Q: The target is a sigma factor-like helix-turn-helix DNA-binding protein from Nocardia.

Target sequence: MTRRYSGSRDAGNAAPVRRGGGAPIPNRLGYLGRAGEKAQGWQVSTPGIETLNAAARGERDALAEVARAIQRFAVPYCRARLRGDCGFRAADTVATQVCLDVLAGLFRNGAGSLPFLEVVYPATASRVDEAIRGPHAPGPPRSRPLMQSLCGLERETLLLRVVVGLTSQQTGHALGLSAPEVQRYAHRALNRLRKEMT

Starting nanobody, numbered sequentially: QVQLVESGGGLVQAGGSLRLSCAASGFTFSIIIIYWYRQAPGKEREWVAAIITGSGVTRYADSVKGRFTISRDNAKNTVYLQMNSLKPEDTAVYYCNVWAQSPTGSSYDYWGQGTQVTVSA

Folding the sequences together gives this model.
């Protein structure tokens, strides 16, 4: 086990390394059935424009903050889409590639005009789609993930709302939908999953 | 056991050149960003150059743009800093710094021991 940090020290601070067990998977399908609680209690922090501009200039603390924000999005998304028989190795590799892509884009182009989630979501989804279709795609899972029975915006809405933990508003920014449209797709997805489970 | 070992420092006349190396070994997590930093006597440590792994896209502090070049040799797992047109103001201890991430969201910040660069007038 290598030396680890969570957070950091001095100008570039890093956090200590965490050993196995990891954080619980934030997947609470029943959570959406209580819309008031979910709408109020779940907002994923994203970097602001000042942080994105500082990261684009190469400033270490800002780059670290942006990298963590990308990972908070990409790891759960990729793990939900790329679960294989051998755990999360393929998913975590793809999430790292997404982080590298987004950071390289910040260096090449600056923060740009697009909000953070409008950059990170398509980068993540595109890499996942490539991994599913590629010659090194993970094998089918031994158990069928519930999300594979959904399609299109229903799947993506539930992934972002439940697995990543975005609000309806943040999900709408990522998907190009209004918050009411997000709520409609989430409702339809939950109804479809309920029918599949019966 | 993560190790970062800098080398290539020394004494050089103003206008001269040096090439620093940072050999990295023992990493189990993905290296995301590699920096060169420097610290002059009595001053705060400051970043000089950065490189994103994979793509190799770079950034430089304004004080070194056009004179310094960061590069990476993936096969040797080594990062270089080519320093041209050196000035006495570049006199400092130069540090390699690696930022790595685990899949669980933990971040790791590793520093080398440093290598001295001295630029005489």
């Amino acid at each position: 086990m290598t030396r680890r940090y969570s957070g950091s020290r001095d100008a570039g601070n890093a956090a200590p390394v965490r050993r196995g067990g990891g954080a619980p998977i934030p997947n609470r399908l029943g959570y959406l059935g209580r819309a008031g609680e979910k709408a109020q209690g779940w907002q994923v922090s994203t970097p602001g424009i000042e942080t994105l501009n500082a990261a684009a200039r190469g400033e270490r603390d800002a780059l670290a903050e942006v990298a963590r924000a990308i990972q908070r999005f990409a790891v759960p998304y990729c793990r939900a889409r790329l679960r294989g028989d051998c755990g999360f190795r393929a998913a975590d590799t793809v999430a790292t590639q997404v982080c590298l892509d987004v950071l390289a884009g910040l260096f090449r182009n600056g923060a740009g005009s697009l909000p953070f989630l409008e950059v990170v979501y398509p980068a993540t989804a595109s890499r996942v789609d490539e991994a599913i279709r590629g010659p090194h795609a993970p094998g089918p899972p031994r158990s069928r993930p519930l999300m594979q029975s959904l399609c299109g915006l229903e799947r993506e809405t539930l992934l972002l709302r439940v697995v990543v933990g975005l609000t309806s508003q943040q999900t709408g920014h990522a998907l190009g939908l209004s918050a009411p449209e997000v709520q409609r797709y989430a409702h339809r997805a939950l109804n479809r999953l309920r029918k599949e489970m019966t | 056991q993560v190790q970062l070992v800098e080398s290539g420092g020394g004494l050089v006349q103003a206008g001269g050149s040096l090439r620093l190396s940072c050999a990295a070994s023992g990493f189990t997590f993905s290296i995301i960003i590699i920096y060169w930093y420097r610290q002059a006597p009595g001053k705060e440590r400051e970043w000089v150059a950065a490189i994103i792994t994979g793509s190799g896209v770079t950034r430089y502090a304004d004080s070194v743009k056009g004179r310094f070049t960061i590069s990476r040799d993936n096969a040797k797992n080594t990062v270089y800093l080519q320093m041209n047109s050196l000035k006495p103001e570049d006199t400092a201890v130069y540090y390699c710094n690696v930022w790595a991430q685990s899949p669980t969201g933990s971040s790791y910040d590793y520093w080398g021991q440093g290598t001295q660069v001295t630029v005489s007038a």

The structures and binding effects here, however plausible, are computed rather than measured.

The first candidate changes the nanobody's phenylalanine 29 to lysine, arginine 59 to glutamate and glycine 105 to arginine. Arg59, in CDR2, hydrogen-bonds to the backbone of target Ala56 and Phe107; the others contribute little contact. Is predicted binding tighter or looser?

A: Far looser, with no reliable pose. Glutamate cannot donate those hydrogen bonds, a plausible cause, though the replacements are untested separately.

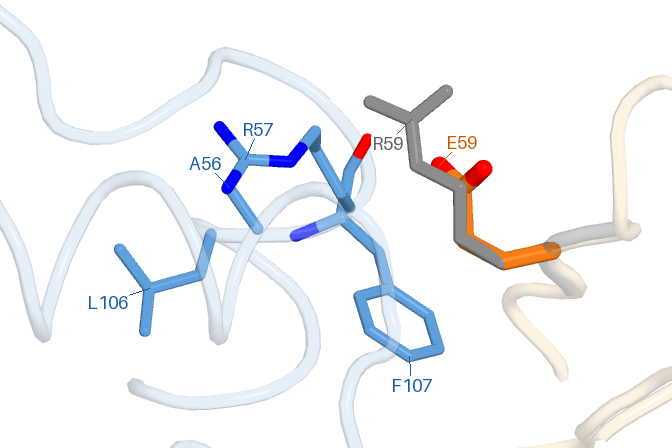
Arginine 59 to glutamate near target Ala56 and Phe107, with old side chains gray, new ones orange and target residues blue. Dashes in these pictures mark polar contacts in a single prediction; some don't hold up in repeat predictions, and the text doesn't count them.

Q: Next, in CDR2, come isoleucine 52 to tyrosine and valine 57 to serine. Ile52 contacts target Leu100, Leu103 and Phe107; Val57 contacts Ala104, Phe107 and Arg108. Does this retain, exceed or fall short of the parent sequence's binding?

A: It is predicted to fall far short, without a dependable pose. Tyrosine may crowd this hydrophobic helix face, and serine adds polarity.

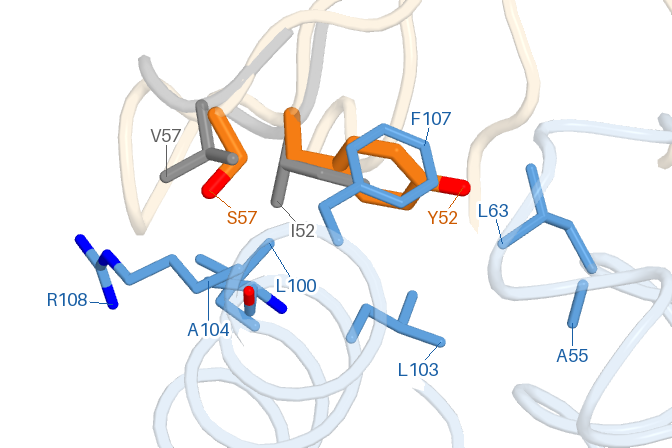
Isoleucine 52 to tyrosine and valine 57 to serine near target Leu103 and Phe107.

Q: How would you classify isoleucine 52 to proline, at that same patch, with serine 106 to valine, at a CDR3 position lacking steady contact?

A: Strongly detrimental in the prediction, which settles on no pose. Proline may distort CDR2's backbone.

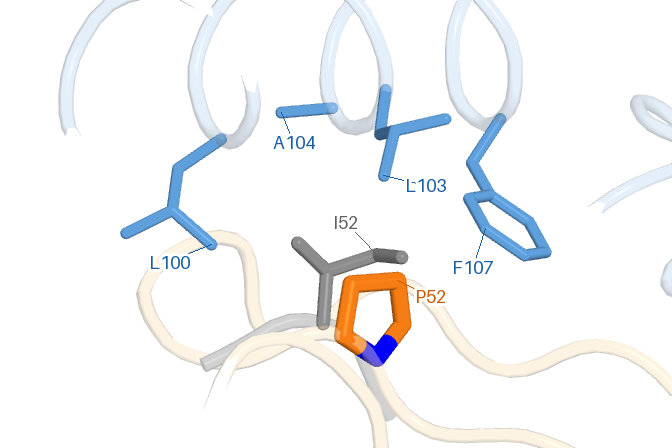
Isoleucine 52 to proline near target Leu100, Leu103 and Phe107.

Q: Do isoleucine 32 to serine, valine 57 to leucine and tryptophan 99 to arginine compromise binding? The old residues touch target Leu100, the Phe107 patch and Ala64, respectively.

A: Yes, severely, and no convincing complex is predicted. Serine and arginine replace nonpolar contacts with polar groups, while leucine may be too bulky.

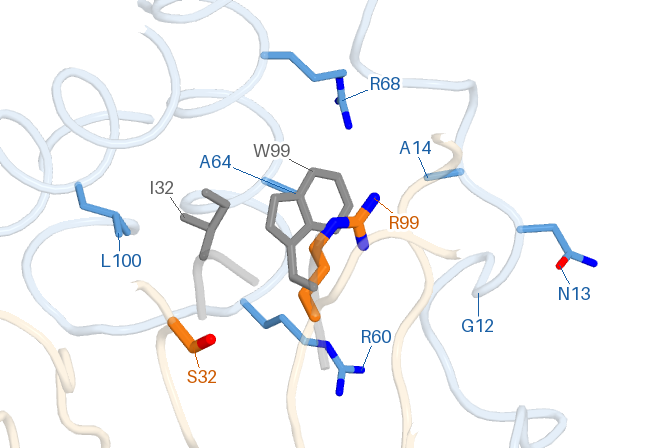
Tryptophan 99 to arginine and isoleucine 32 to serine near target Ala64 and Leu100.

Q: Are arginine 59 to leucine, asparagine 97 to histidine and tyrosine 108 to glutamate neutral together? Arg59 bonds to target backbone, Asn97 grazes target Arg60, and Tyr108 has no steady partner.

A: No, they are predicted to be very detrimental, leaving the pose uncertain. Leucine's side chain cannot hydrogen-bond, which again suggests position 59 matters.

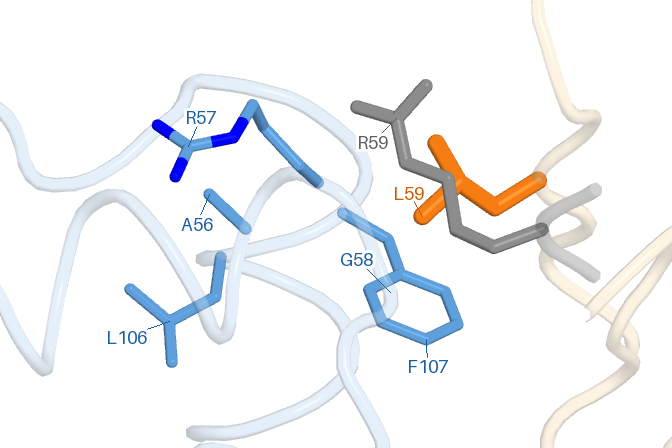
Arginine 59 to leucine near target Ala56, Arg57 and Phe107.

Q: In CDR3, take serine 102 to leucine, serine 107 to glutamate and aspartate 109 to tyrosine. Ser102's backbone bonds to target Gln71, Ser107 brushes Arg68, and Asp109 forms a salt bridge with Arg60. Tighter or looser?

A: Neither; predicted affinity roughly matches the parent sequence. Glu107 gains salt bridges to target Arg19 and Arg68, while the Arg60 bridge and Gln71 hydrogen bonds disappear as the pose shifts. Gains and losses may cancel.

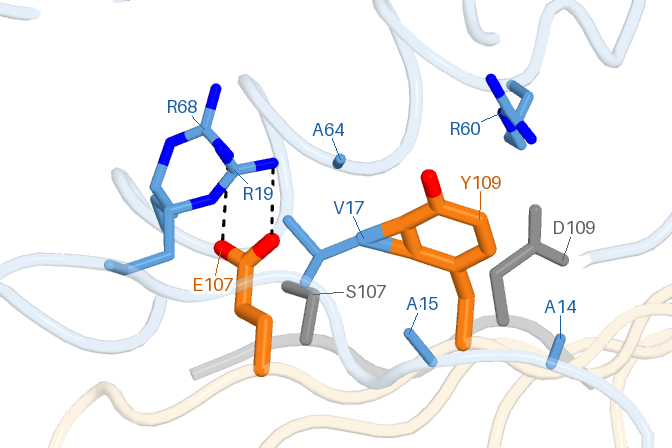
Serine 107 to glutamate and aspartate 109 to tyrosine near target Arg19, Arg60 and Arg68.

Q: Consider serine 30 to proline, glutamine 101 to isoleucine and serine 106 to glutamate. Ser30 in CDR1 skims target Thr96, Gln101 hydrogen-bonds to Ala67 and Gln71, and Ser106 lacks a partner. Is binding retained?

A: It is exceeded in the prediction, and this becomes the parent sequence. In a shifted pose, Pro30 rests on target Thr96 and Ile101 on Arg68 and Gln71, while Glu106 has no steady contact. Added nonpolar packing may outweigh the lost hydrogen bonds.

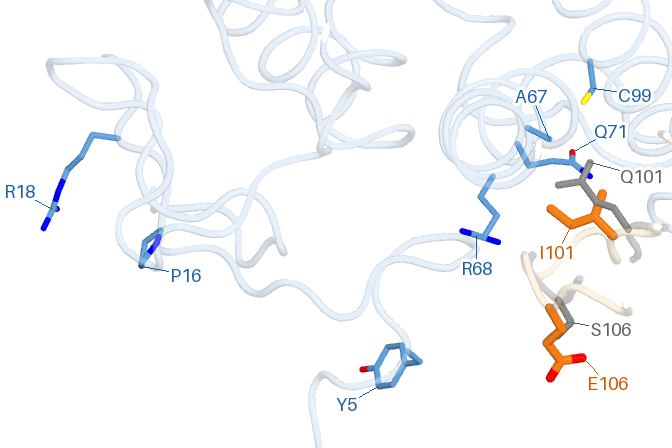
Glutamine 101 to isoleucine and serine 106 to glutamate, with target Ala67, Arg68 and Gln71.

Q: Classify serine 55 to threonine, isoleucine 101 to alanine and threonine 104 to isoleucine. Ser55 grazes target Ala104 and Arg108, Ile101 covers Arg68 and Gln71, and Thr104 has no steady contact.

A: Detrimental, as modelled. All the new side chains touch only lightly. Ala101 just reaches target Gln71, so it probably lacks the bulk to replace isoleucine.

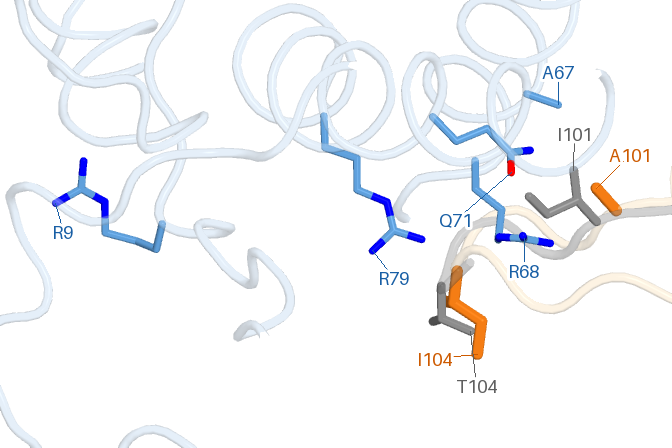
Threonine 104 to isoleucine and isoleucine 101 to alanine near target Arg79 and Gln71.

Q: Is binding compromised by isoleucine 33 to threonine, isoleucine 101 to aspartate and glycine 105 to alanine? Ile33 in CDR1 contacts target Leu63, Ile101 lies against Arg68 and Gln71, and Gly105 brushes Arg68.

A: Yes, heavily; the prediction finds no credible pose. Making both isoleucines polar likely sacrifices packing, even with a target arginine near the aspartate.

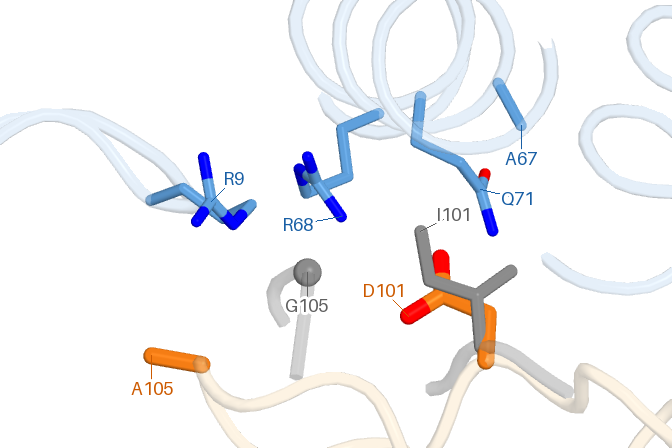
Isoleucine 101 to aspartate and glycine 105 to alanine near target Arg68 and Gln71.

Q: Is isoleucine 52 to tyrosine neutral alongside serine 102 to leucine? Ile52 sits against target Leu100, Leu103 and Phe107; Ser102 grazes Gln71.

A: No, the pair is predicted to be highly detrimental, with no trustworthy pose. Leu102 was tolerated in an earlier combination, so suspicion falls on tyrosine.

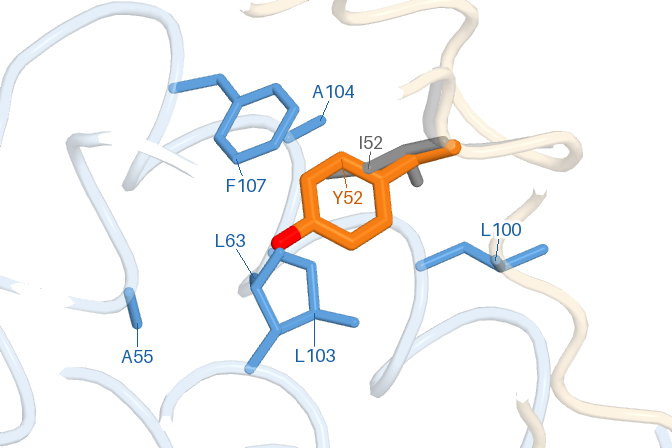
Isoleucine 52 to tyrosine near target Leu100, Leu103 and Phe107.

Q: And isoleucine 52 to tyrosine with glycine 54 to lysine, a CDR2 position without steady contact: tighter or looser?

A: Far looser by prediction, again without a settled pose. Every Tyr52 candidate so far fares this way, suggesting the ring is too large, although it never appears alone.

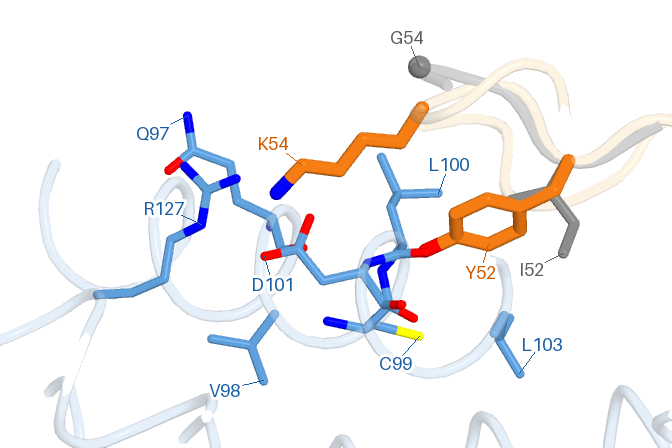
Isoleucine 52 to tyrosine and glycine 54 to lysine near target Leu100 and Leu103.

Q: Do valine 57 to alanine and glycine 105 to alanine retain binding? Val57 touches target Ala104, Phe107 and Arg108; Gly105 only skims Arg68.

A: They exceed it in the prediction, giving the new parent sequence. Ala57 keeps target Ala104 and Phe107, Ala105 presses on Arg68, and Ser102's backbone regains its bond to Gln71. Trimming one side chain and extending the other may let the loops settle better; neither earns the credit alone.

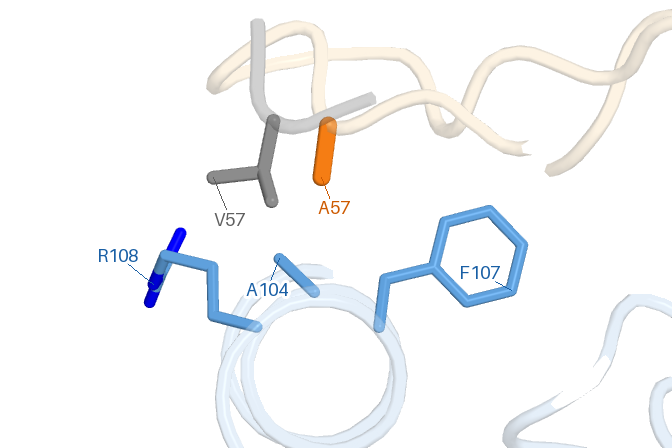
Valine 57 to alanine near target Ala104, Phe107 and Arg108.

Q: How do isoleucine 52 to valine and threonine 53 to serine classify? Ile52 occupies the hydrophobic patch, and Thr53 grazes target Leu100.

A: Neutral, as computed, so the parent sequence stays. Val52 keeps the patch and adds target Ala104, and Ser53 meets Leu100, but binder Tyr35 loses a hydrogen bond to Arg60's backbone. A smaller branched side chain seems to fit.

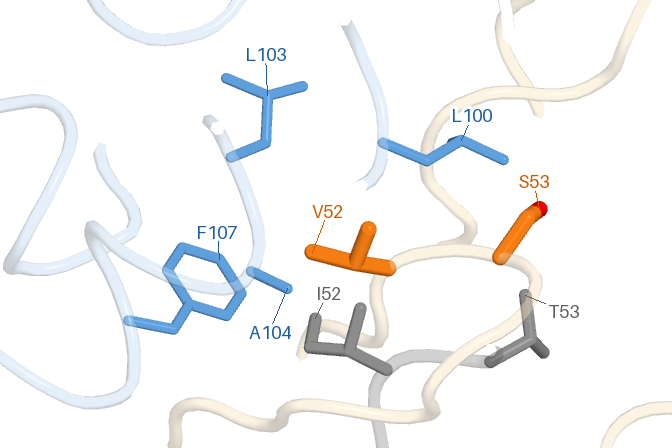
Isoleucine 52 to valine and threonine 53 to serine near target Leu100 and Phe107.

Q: Does threonine 53 to serine, beside target Leu100, compromise binding together with tryptophan 99 to leucine? Trp99 covers target Ala64 and Ala67.

A: No, predicted binding is intact, though no better. Leu99 keeps only Ala64, while Ser53 contacts Leu100 and binder Asn97 gains a hydrogen bond to target Arg60. A smaller hydrophobic residue apparently suffices here.

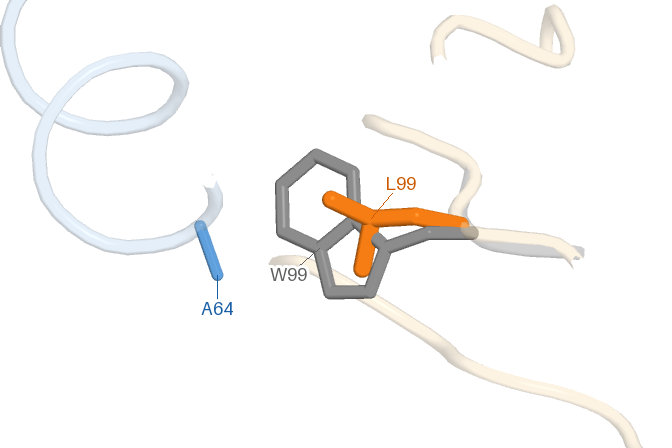
Tryptophan 99 to leucine near target Ala64.

Q: Are isoleucine 33 to valine, isoleucine 52 to valine and threonine 53 to serine neutral? Ile33 touches target Leu63 and Leu103; the others face Leu100's patch.

A: Yes, they are predicted to be neutral. Val33 keeps Leu63 but loses Leu103, which Val52 still covers, perhaps explaining the tolerance.

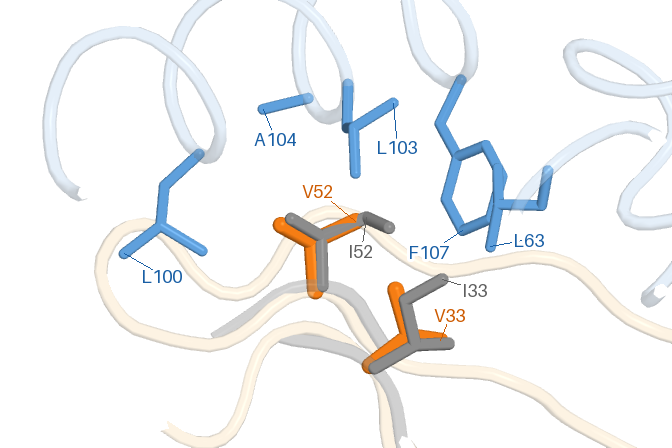
Isoleucine 52 to valine and isoleucine 33 to valine near target Leu63 and Leu103.

Q: Take glycine 54 to isoleucine, arginine 59 to methionine and asparagine 97 to aspartate. Gly54 and Asn97 brush target Leu100 and Arg60; Arg59 bonds to the backbone of Ala56 and Phe107. Tighter or looser?

A: Much looser in the prediction, with no reliable pose. Methionine offers length without hydrogen-bond donors, though the other replacements may contribute.

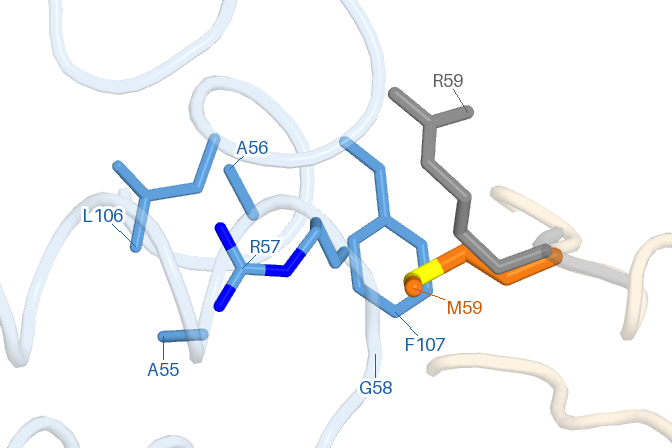
Arginine 59 to methionine near target Ala56, Arg57 and Phe107.

Q: Is binding retained with arginine 59 to histidine, isoleucine 101 to leucine and glutamate 106 to lysine? Arg59 makes those same bonds, Ile101 contacts target Ala67, Arg68 and Gln71, and Glu106 grazes Ser8.

A: It is predicted to fall short. His59 keeps the hydrogen bond to target Ala56 but loses that to Phe107, Leu101 loses Arg68, and Lys106 has no steady partner. Histidine may preserve a pose because it can still donate a hydrogen bond.

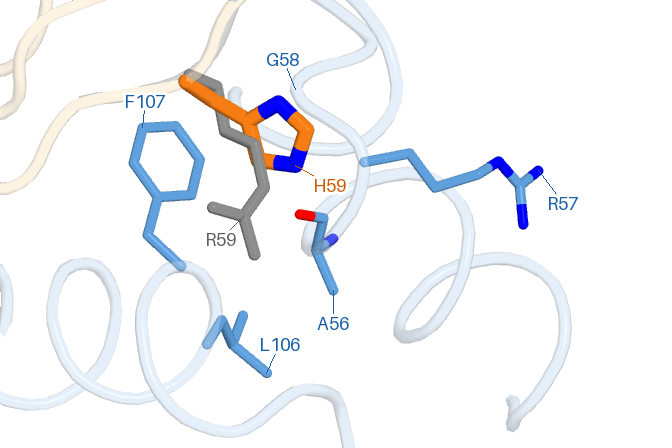
Arginine 59 to histidine near target Ala56, Arg57 and Phe107.

Q: Which design comes out best?

A: The one carrying Pro30, Ala57, Ile101, Ala105 and Glu106, with a confidently modelled interface and far better predicted binding than the start.

Its sequence: QVQLVESGGGLVQAGGSLRLSCAASGFTFPIIIIYWYRQAPGKEREWVAAIITGSGATRYADSVKGRFTISRDNAKNTVYLQMNSLKPEDTAVYYCNVWAISPTAESYDYWGQGTQVTVSA

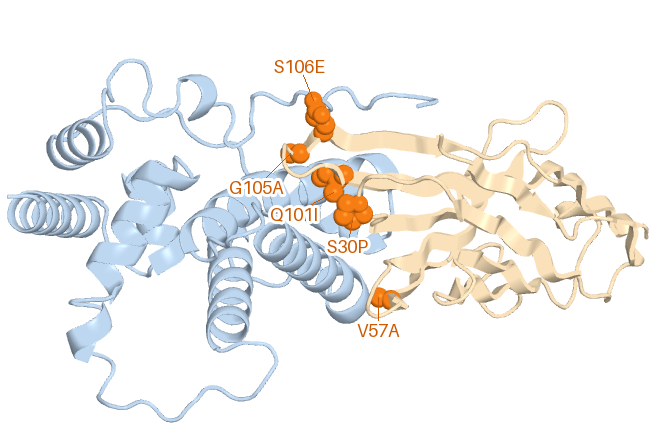
The final complex, target pale blue and binder pale orange, with changed side chains as orange spheres.

Q: What does this target want from a binder?

A: The predictions favor nonpolar side chains against target Leu63, Leu100, Leu103 and Phe107: isoleucine at binder position 32, isoleucine or valine at 33 and 52, and alanine at 57. They favor arginine at 59 for bonding to target backbone.

In CDR3, they favor tryptophan or leucine at 99 over target Ala64, isoleucine at 101 and alanine at 105 against Arg68, and an acidic residue paired with a target arginine, as Asp109 is with Arg60. Pro30 adds packing on target Thr96.

They disfavor tyrosine or proline at 52, losing the hydrogen-bond donor at 59, alanine or aspartate at 101, and polar replacements at 32, 33 and 99. All these preferences are inferred from combined replacements.